# Mutating a minibinder against a GIY-YIG domain-containing protein

The target is a GIY-YIG domain-containing protein, or possibly one domain of it: MKHYSVYILECADGSLYTGYAVDVAQRFALHCSGKGAKYTRSHKPVRIVYQEELSDKPAAMQREWAIKHLTRKEKQELIQRGGTDVGTAQFSKRS

The starting design is a 64-residue minibinder: GYAYALRWALRRARRFRRRQSDEAADRFLQWMYDLIEEGDSMREIRRKVRRYLERFGAEDIMND

In silico complex, binder last:
């Protein structure tokens, strides 16, 4: 079974784009080549700043919707905490 | 293959955009990308896309 992830892209103009995909790296490449969405054709994406794997497609879609409805500040806070699940990001902050 | 499926999907999305909206066309394109990334064959992709388009009365978008 394929896993779905939700992701946030930072664009060159500082704007943020939220999406979901099976293969975030491949979808990012499609956005960068102008084949992703209208928004990312006008707002060149530069990096993936948040990625979160969900249990299934409906969960990823619901999470995408929730993140899209956050304010910019809330998205930025999420991005800062996005590597703060139990693993590496927490250790990075403590070192 | 993958490159063919991408070009095929982009062409359908472009046609759909002219009849609907940018937002609807982006949702349609992302959904078709989901099918491709899930590993569906072109036969299954065409079948599912036709059924999707039928809901919009836009099955003619399938025609090349």
């Amino acid at each position: 079974m394929k896993h779905y992830s939700v992701y946030i892209l930072e664009c060159a103009d500082g704007s943020l784009y939220t999406g979901y995909a099976v293969d975030v790296a491949q979808r990012f490449a499609l956005h960068c080549s102008g084949k992703g969405a209208k928004y990312t054709r006008s707002h060149k994406p530069v990096r993936i700043v948040y990625q979160e794997e969900l249990s299934d497609k409906p969960a990823a879609m619901q999470r995408e919707w929730a993140i899209k409805h956050l304010t910019r500040k809330e998205k930025q806070e999420l991005i800062q905490r996005g590597g703060t699940d139990v693993g590496t990001a927490q250790f990075s902050k403590r070192s | 293959g993958y490159a063919y499926a991408l070009r095929w999907a982009l062409r359908r999305a472009r046609r759909f955009r002219r009849r609907q909206s940018d937002e609807a066309a982006d949702r349609f394109l992302q959904w078709m990308y989901d099918l491709i990334e899930e590993g569906d064959s072109m036969r299954e992709i065409r079948r599912k896309v036709r059924r999707y388009l039928e809901r919009f009365g836009a099955e003619d978008i399938m025609n090349d």

The site mixes the target's basic R27, K35, K38, R41 and K57 with its aromatic Y4 and Y20, nonpolar V22 and L30, and stretches of loop backbone. The binder meets it with helices 1 and 2. All structures and binding effects here are computed, not measured.

Each trial mutates the template, meaning the best design so far. Residues belong to the binder unless assigned to the target.

## Helix 1 and the acids of helix 2

What does L10→A + D34→N do? Computed binding goes down sharply. In the template, L10 on helix 1 rests against target K35. D34 on helix 2 touches target Y4, hydrogen-bonds to target Y20 and forms salt bridges with target R27 and K57. The variant has no reliable pose. Asparagine lacks the charge for those bridges, a plausible cost, but either mutation could be responsible.

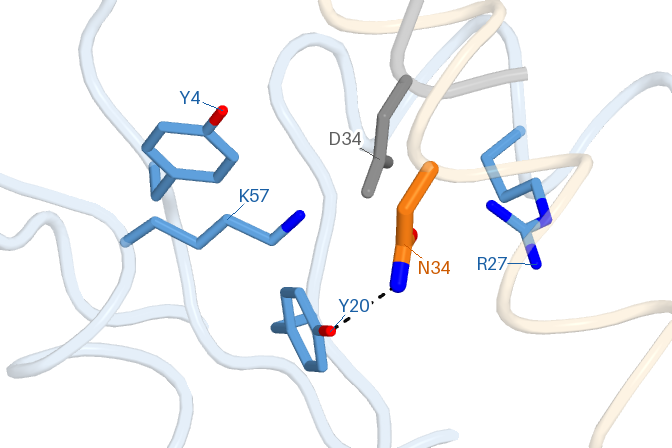
D34→N, with the old side chain in gray, the new one in orange, and target Y4, Y20, R27 and K57 in blue. Throughout, dashed lines are the polar contacts of just the one model drawn; the text follows the consensus of the predictions, so the two can differ.

How does L10→H fare alone? It is predicted to be strongly deleterious. A more polar ring replaces the leucine against target K35, and the binder can no longer be placed with confidence. That contact alone does not explain so large an effect.

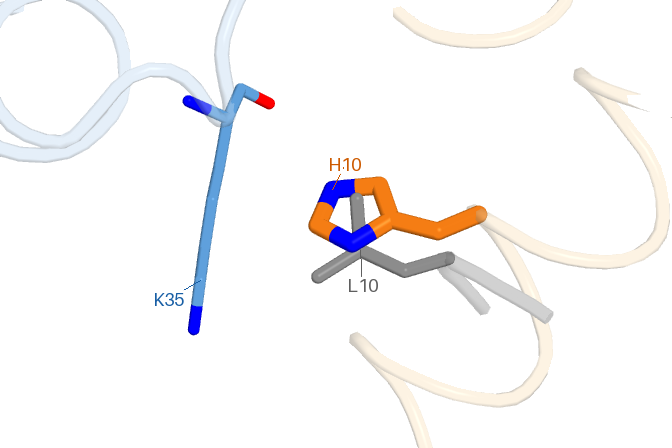
L10→H beside target K35.

What follows from D22→G, on helix 2? Predicted binding is reduced. D22 lies against target K38 and pairs with its charge, whereas glycine makes no lasting contact. The lost salt bridge is the likely cause, and glycine may also loosen the helix.

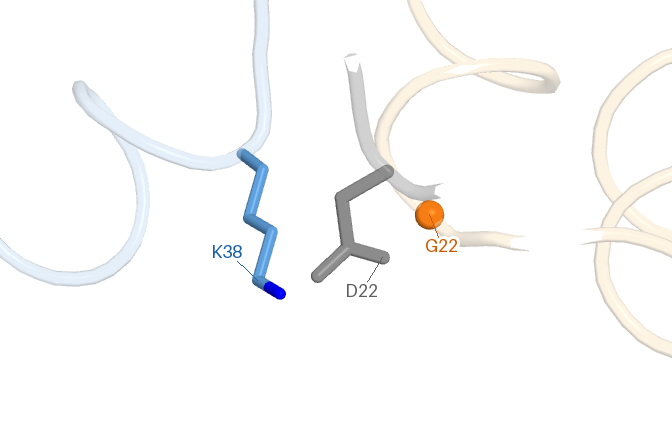
D22→G beside target K38.

What about R17→Y + E38→D? The pair is expected to hurt greatly, and no dependable pose emerges. Tyrosine removes a helix 1 positive charge near target R41, which might seem useful. However, E38 on helix 2 touches and hydrogen-bonds to target Y4, and the shorter aspartate may not reach. The two effects cannot be separated.

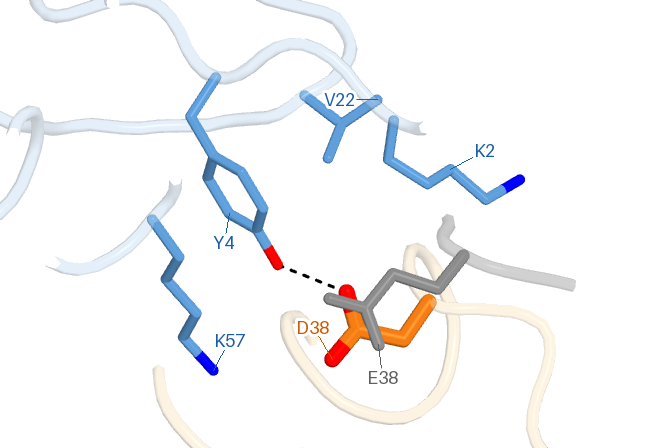
E38→D with target K2, Y4, V22 and K57.

How does the template respond to D34→M? Computed binding falls steeply, leaving the binder's placement uncertain. Methionine can pack against aromatic rings, but cannot replace the salt bridges to target R27 and K57 and is a poor hydrogen-bond partner for target Y20. This single mutation suggests that the position needs its carboxylate.

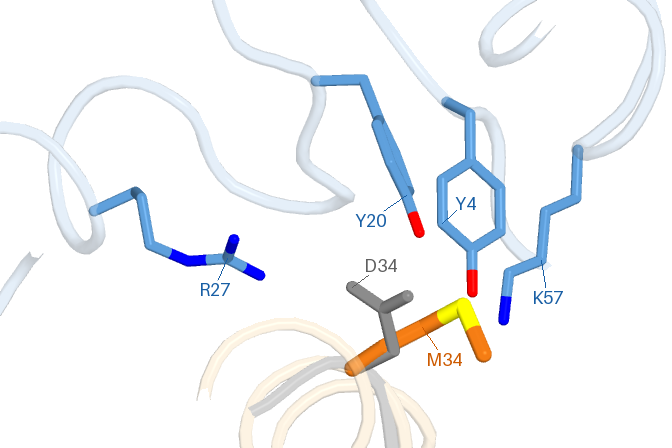
D34→M laid onto the template's pose, with target Y4, Y20, R27 and K57.

## The middle of helix 2 and the periphery

What is the effect of L10→W + Y33→W? Predicted binding is greatly reduced, with no convincing pose. Y33 on helix 2 lies against target R27, L30 and K35 and hydrogen-bonds to the backbone of that lysine, which L10 also touches. Two tryptophans may crowd this patch, and the tyrosine hydroxyl is lost as well.

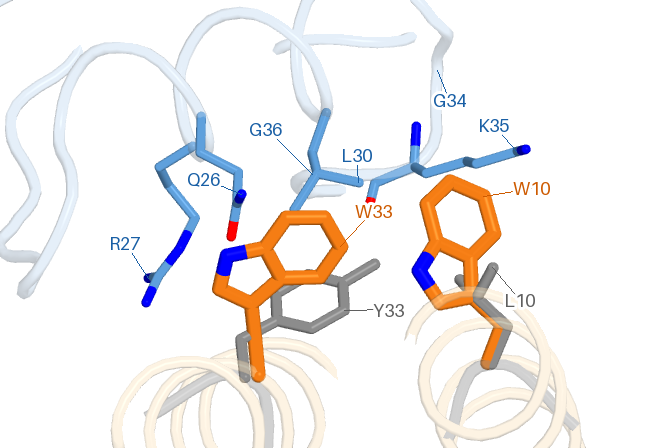
L10→W + Y33→W laid onto the template's pose, near target R27, L30 and K35.

What does G1→S do at the N-terminus? Computed binding goes up, and this variant becomes the template. Neither glycine nor serine holds a steady contact with the target, so the contacts do not explain the gain.

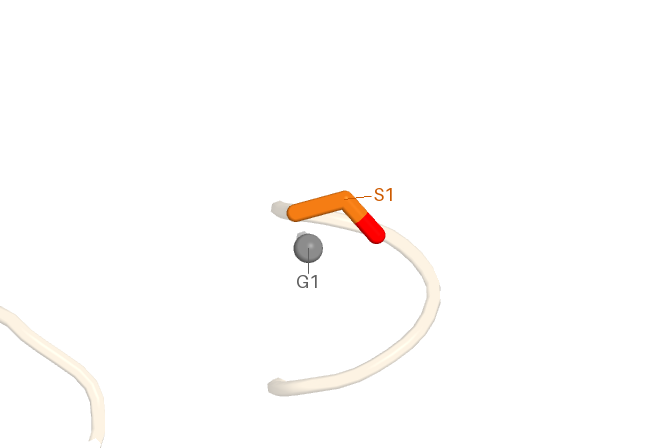
G1→S, with no target residue close enough to draw.

How does D22→F + Y33→E compare? It is predicted to be highly deleterious, and its pose is unresolved. Phenylalanine cannot form a salt bridge with target K38, while glutamate lacks the ring that covers target R27 and L30. Both losses may contribute, despite the acid newly placed near a basic patch.

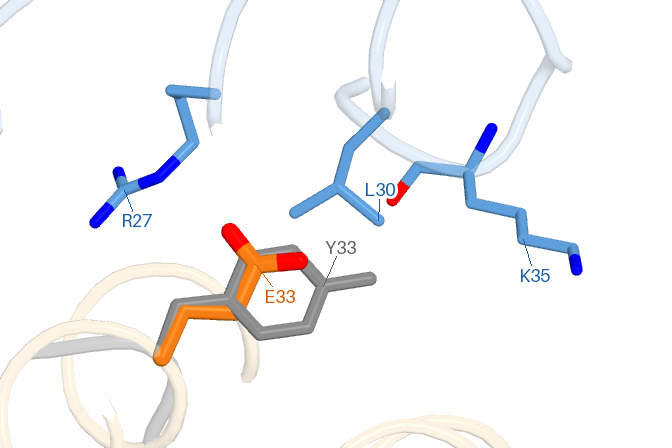
Y33→E laid onto the template's pose, with target R27, L30 and K35.

What comes of M32→L + D40→H? Predicted binding is improved, and both mutations join S1 in the template. Position 32 on helix 2 and position 40 in a loop make no persistent target contact before or after. An effect on the binder's fold or net charge is conceivable, but neither mutation can be singled out.

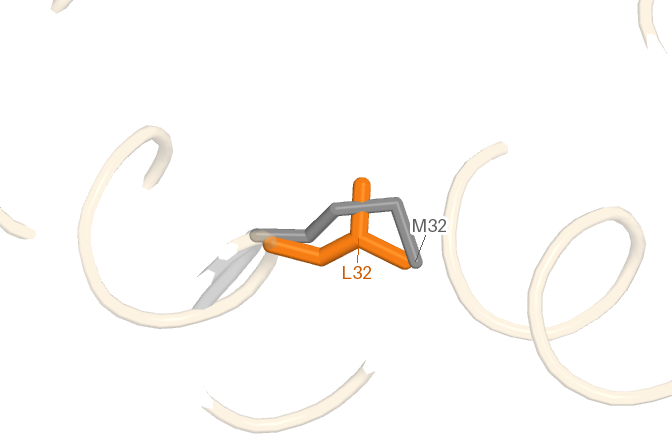
M32→L, with no target residue near enough to show.

## Around target R27 and L30

What happens with R17→W + Q30→W? Computed binding drops a long way, and the binder finds no reliable placement. In this template, Q30 on helix 2 rests on target Y20 and hydrogen-bonds to its backbone and to target R27. Bulky tryptophan probably cannot reproduce those amide bonds. Any relief from removing R17's charge near target R41 is hidden in the combined result.

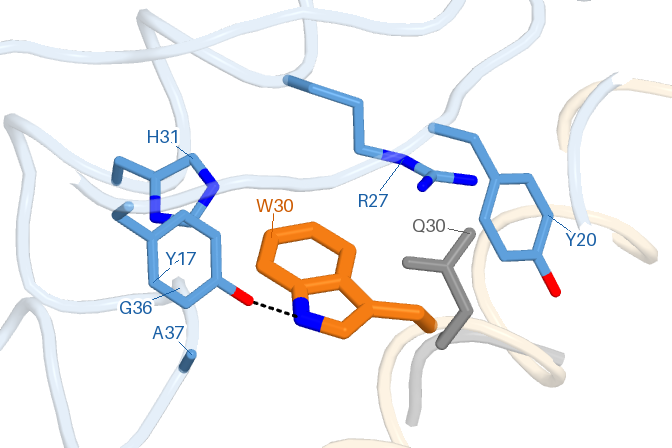
Q30→W with target Y17, Y20, R27, H31, G36 and A37.

And Q30→Y + E37→M? This pair is expected to hurt severely, with no trustworthy pose. E37 on helix 2 touches target V22, accepts a hydrogen bond from its backbone and forms a salt bridge with target R27. Methionine could preserve little beyond the packing, and tyrosine displaces Q30's amide, so target R27 may lose partners at both positions.

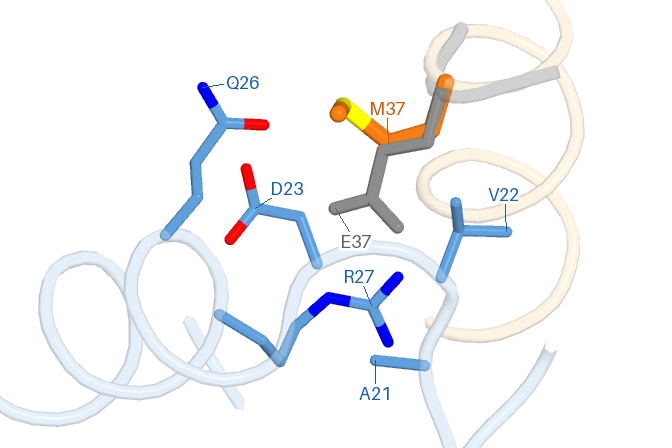
E37→M laid onto the template's pose, near target V22, D23 and R27.

Where does E37→N + E38→R lead? Predicted binding is much reduced, and the new contacts cannot be read with confidence. Asparagine is shorter than E37 and has no charge to offer target R27. Arginine replaces the partner of target Y4 with a positive group. Removing neighboring acids plausibly suits this basic site poorly.

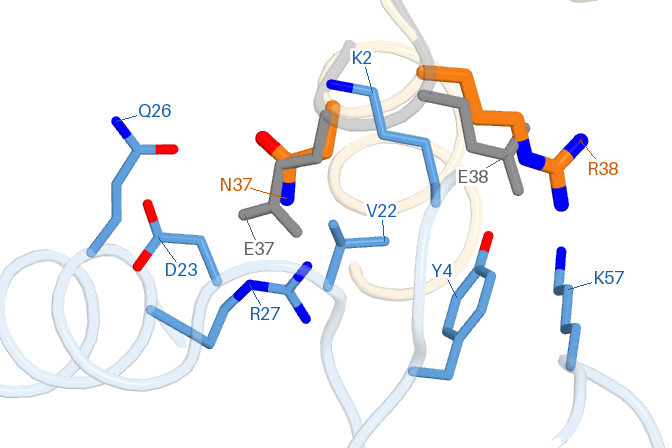
E37→N + E38→R laid onto the template's pose, near target K2, Y4, V22, R27 and K57.

How does S1→D + L6→I turn out? Computed binding goes down. Position 1 still has no stable contact, and isoleucine on helix 1 meets target L30 as leucine did. Elsewhere, Q30 leaves target Y20 for the backbone of target G36, E38 stops packing against target Y4, and E37 gains a hydrogen bond to the backbone of target D23. Poorer packing on the tyrosines may explain the decline, though either mutation could cause it.

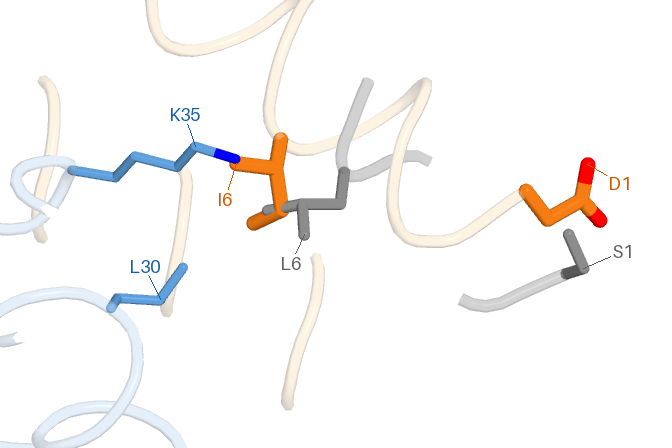
S1→D + L6→I with target L30 and K35.

What results from Y2→R + Y33→D? The combination is predicted to be very deleterious and yields no clear pose. In the template, Y2 on helix 1 leans on target Q26, and Y33 spans target R27 and L30 while bonding to the backbone of target K35. Aspartate is probably too short to do Y33's job, although the arginine may share the blame.

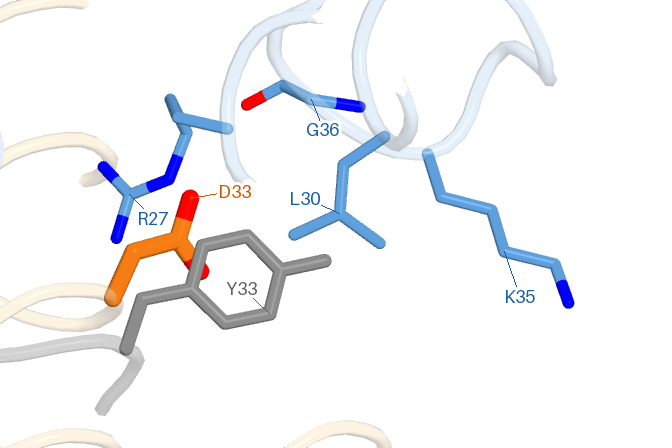
Y33→D with target R27, L30, K35 and G36.

## Along target K35 to K38

What does L10→H + W31→F bring? Predicted binding is improved, and both mutations enter the template. Histidine keeps leucine's contact with target K35. On helix 2, W31 only grazes target K57, and phenylalanine has no steady partner. E37 also gains a hydrogen bond to the backbone of target D23. Since L10→H alone sharply lowers computed binding in the starting design, its effect appears to depend on context, whether that comes from F31 or the mutations already adopted.

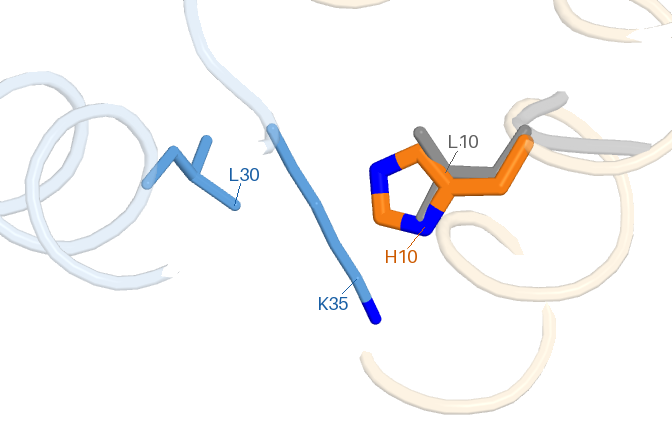
L10→H with target L30 and K35.

How does D22→P + Q30→M perform? It is expected to hurt substantially. Proline loses the packing and salt bridge with target K38. Methionine still touches target Y20, but gives up the hydrogen bonds to its backbone and to target R27. The binder shifts, and D34 loses its hydrogen bond to target Y20. Packing alone seems a poor substitute for these polar links, and proline may also distort helix 2.

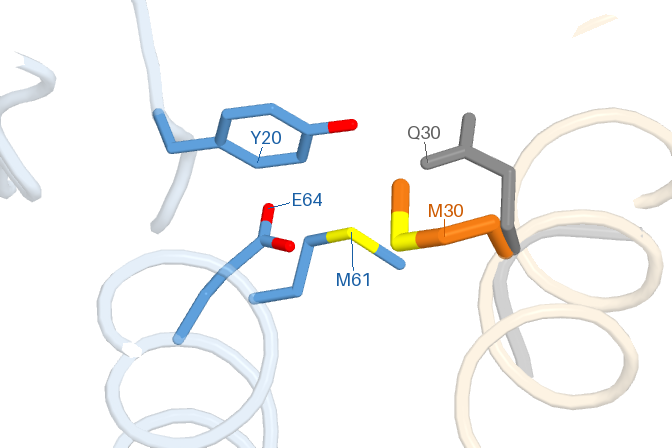
Q30→M with target Y20, M61 and E64, the old binder laid onto the new pose.

What is the effect of L29→V, on helix 2? Predicted binding is essentially unchanged, so the template keeps leucine. Both side chains merely brush target K35 and G36, which probably leaves little to gain or lose by shortening this one.

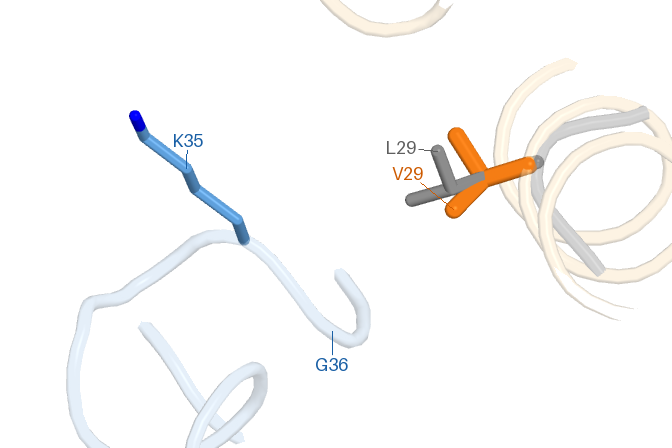
L29→V beside target K35 and G36.

## The whole interface

The best design carries G1→S + L10→H + W31→F + M32→L + D40→H, and its computed binding is far above that of the start, with a confidently predicted interface: SYAYALRWAHRRARRFRRRQSDEAADRFLQFLYDLIEEGHSMREIRRKVRRYLERFGAEDIMND

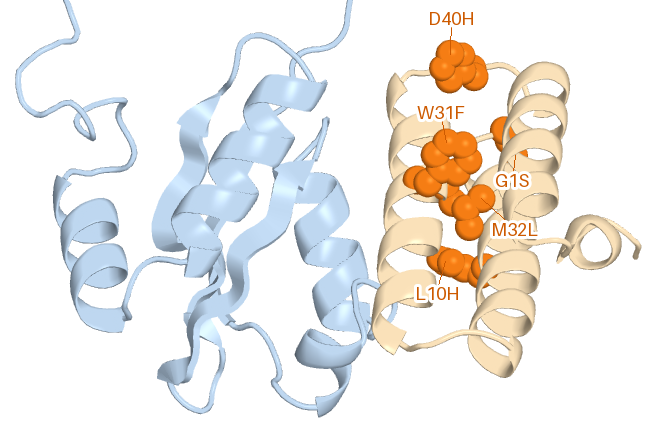
The whole complex, with the target in pale blue, the binder in pale orange and side chains that differ from the start as orange spheres.

The predictions favor a binder whose helix 2 presents acids and hydrogen-bonding groups to this basic site. D34 bridges target R27 and K57, and D22 pairs with target K38; single mutations support both. Paired mutations point, less directly, to an amide at 30 for target Y20 and R27, tyrosine at 33 for target R27, L30 and the K35 backbone, and glutamates at 37 and 38 to reach target R27, the V22–D23 backbone and Y4. D26, never varied, bonds to the backbone of target K38. Helix 1 adds Y2 against target Q26 and, depending on context, leucine or histidine at 10 against target K35.

The predictions disfavor removing those interface acids, putting bulky or nonpolar residues at 30, and replacing Y33. They favor keeping that face of helix 2 intact and varying its periphery, where all the computed gains arise.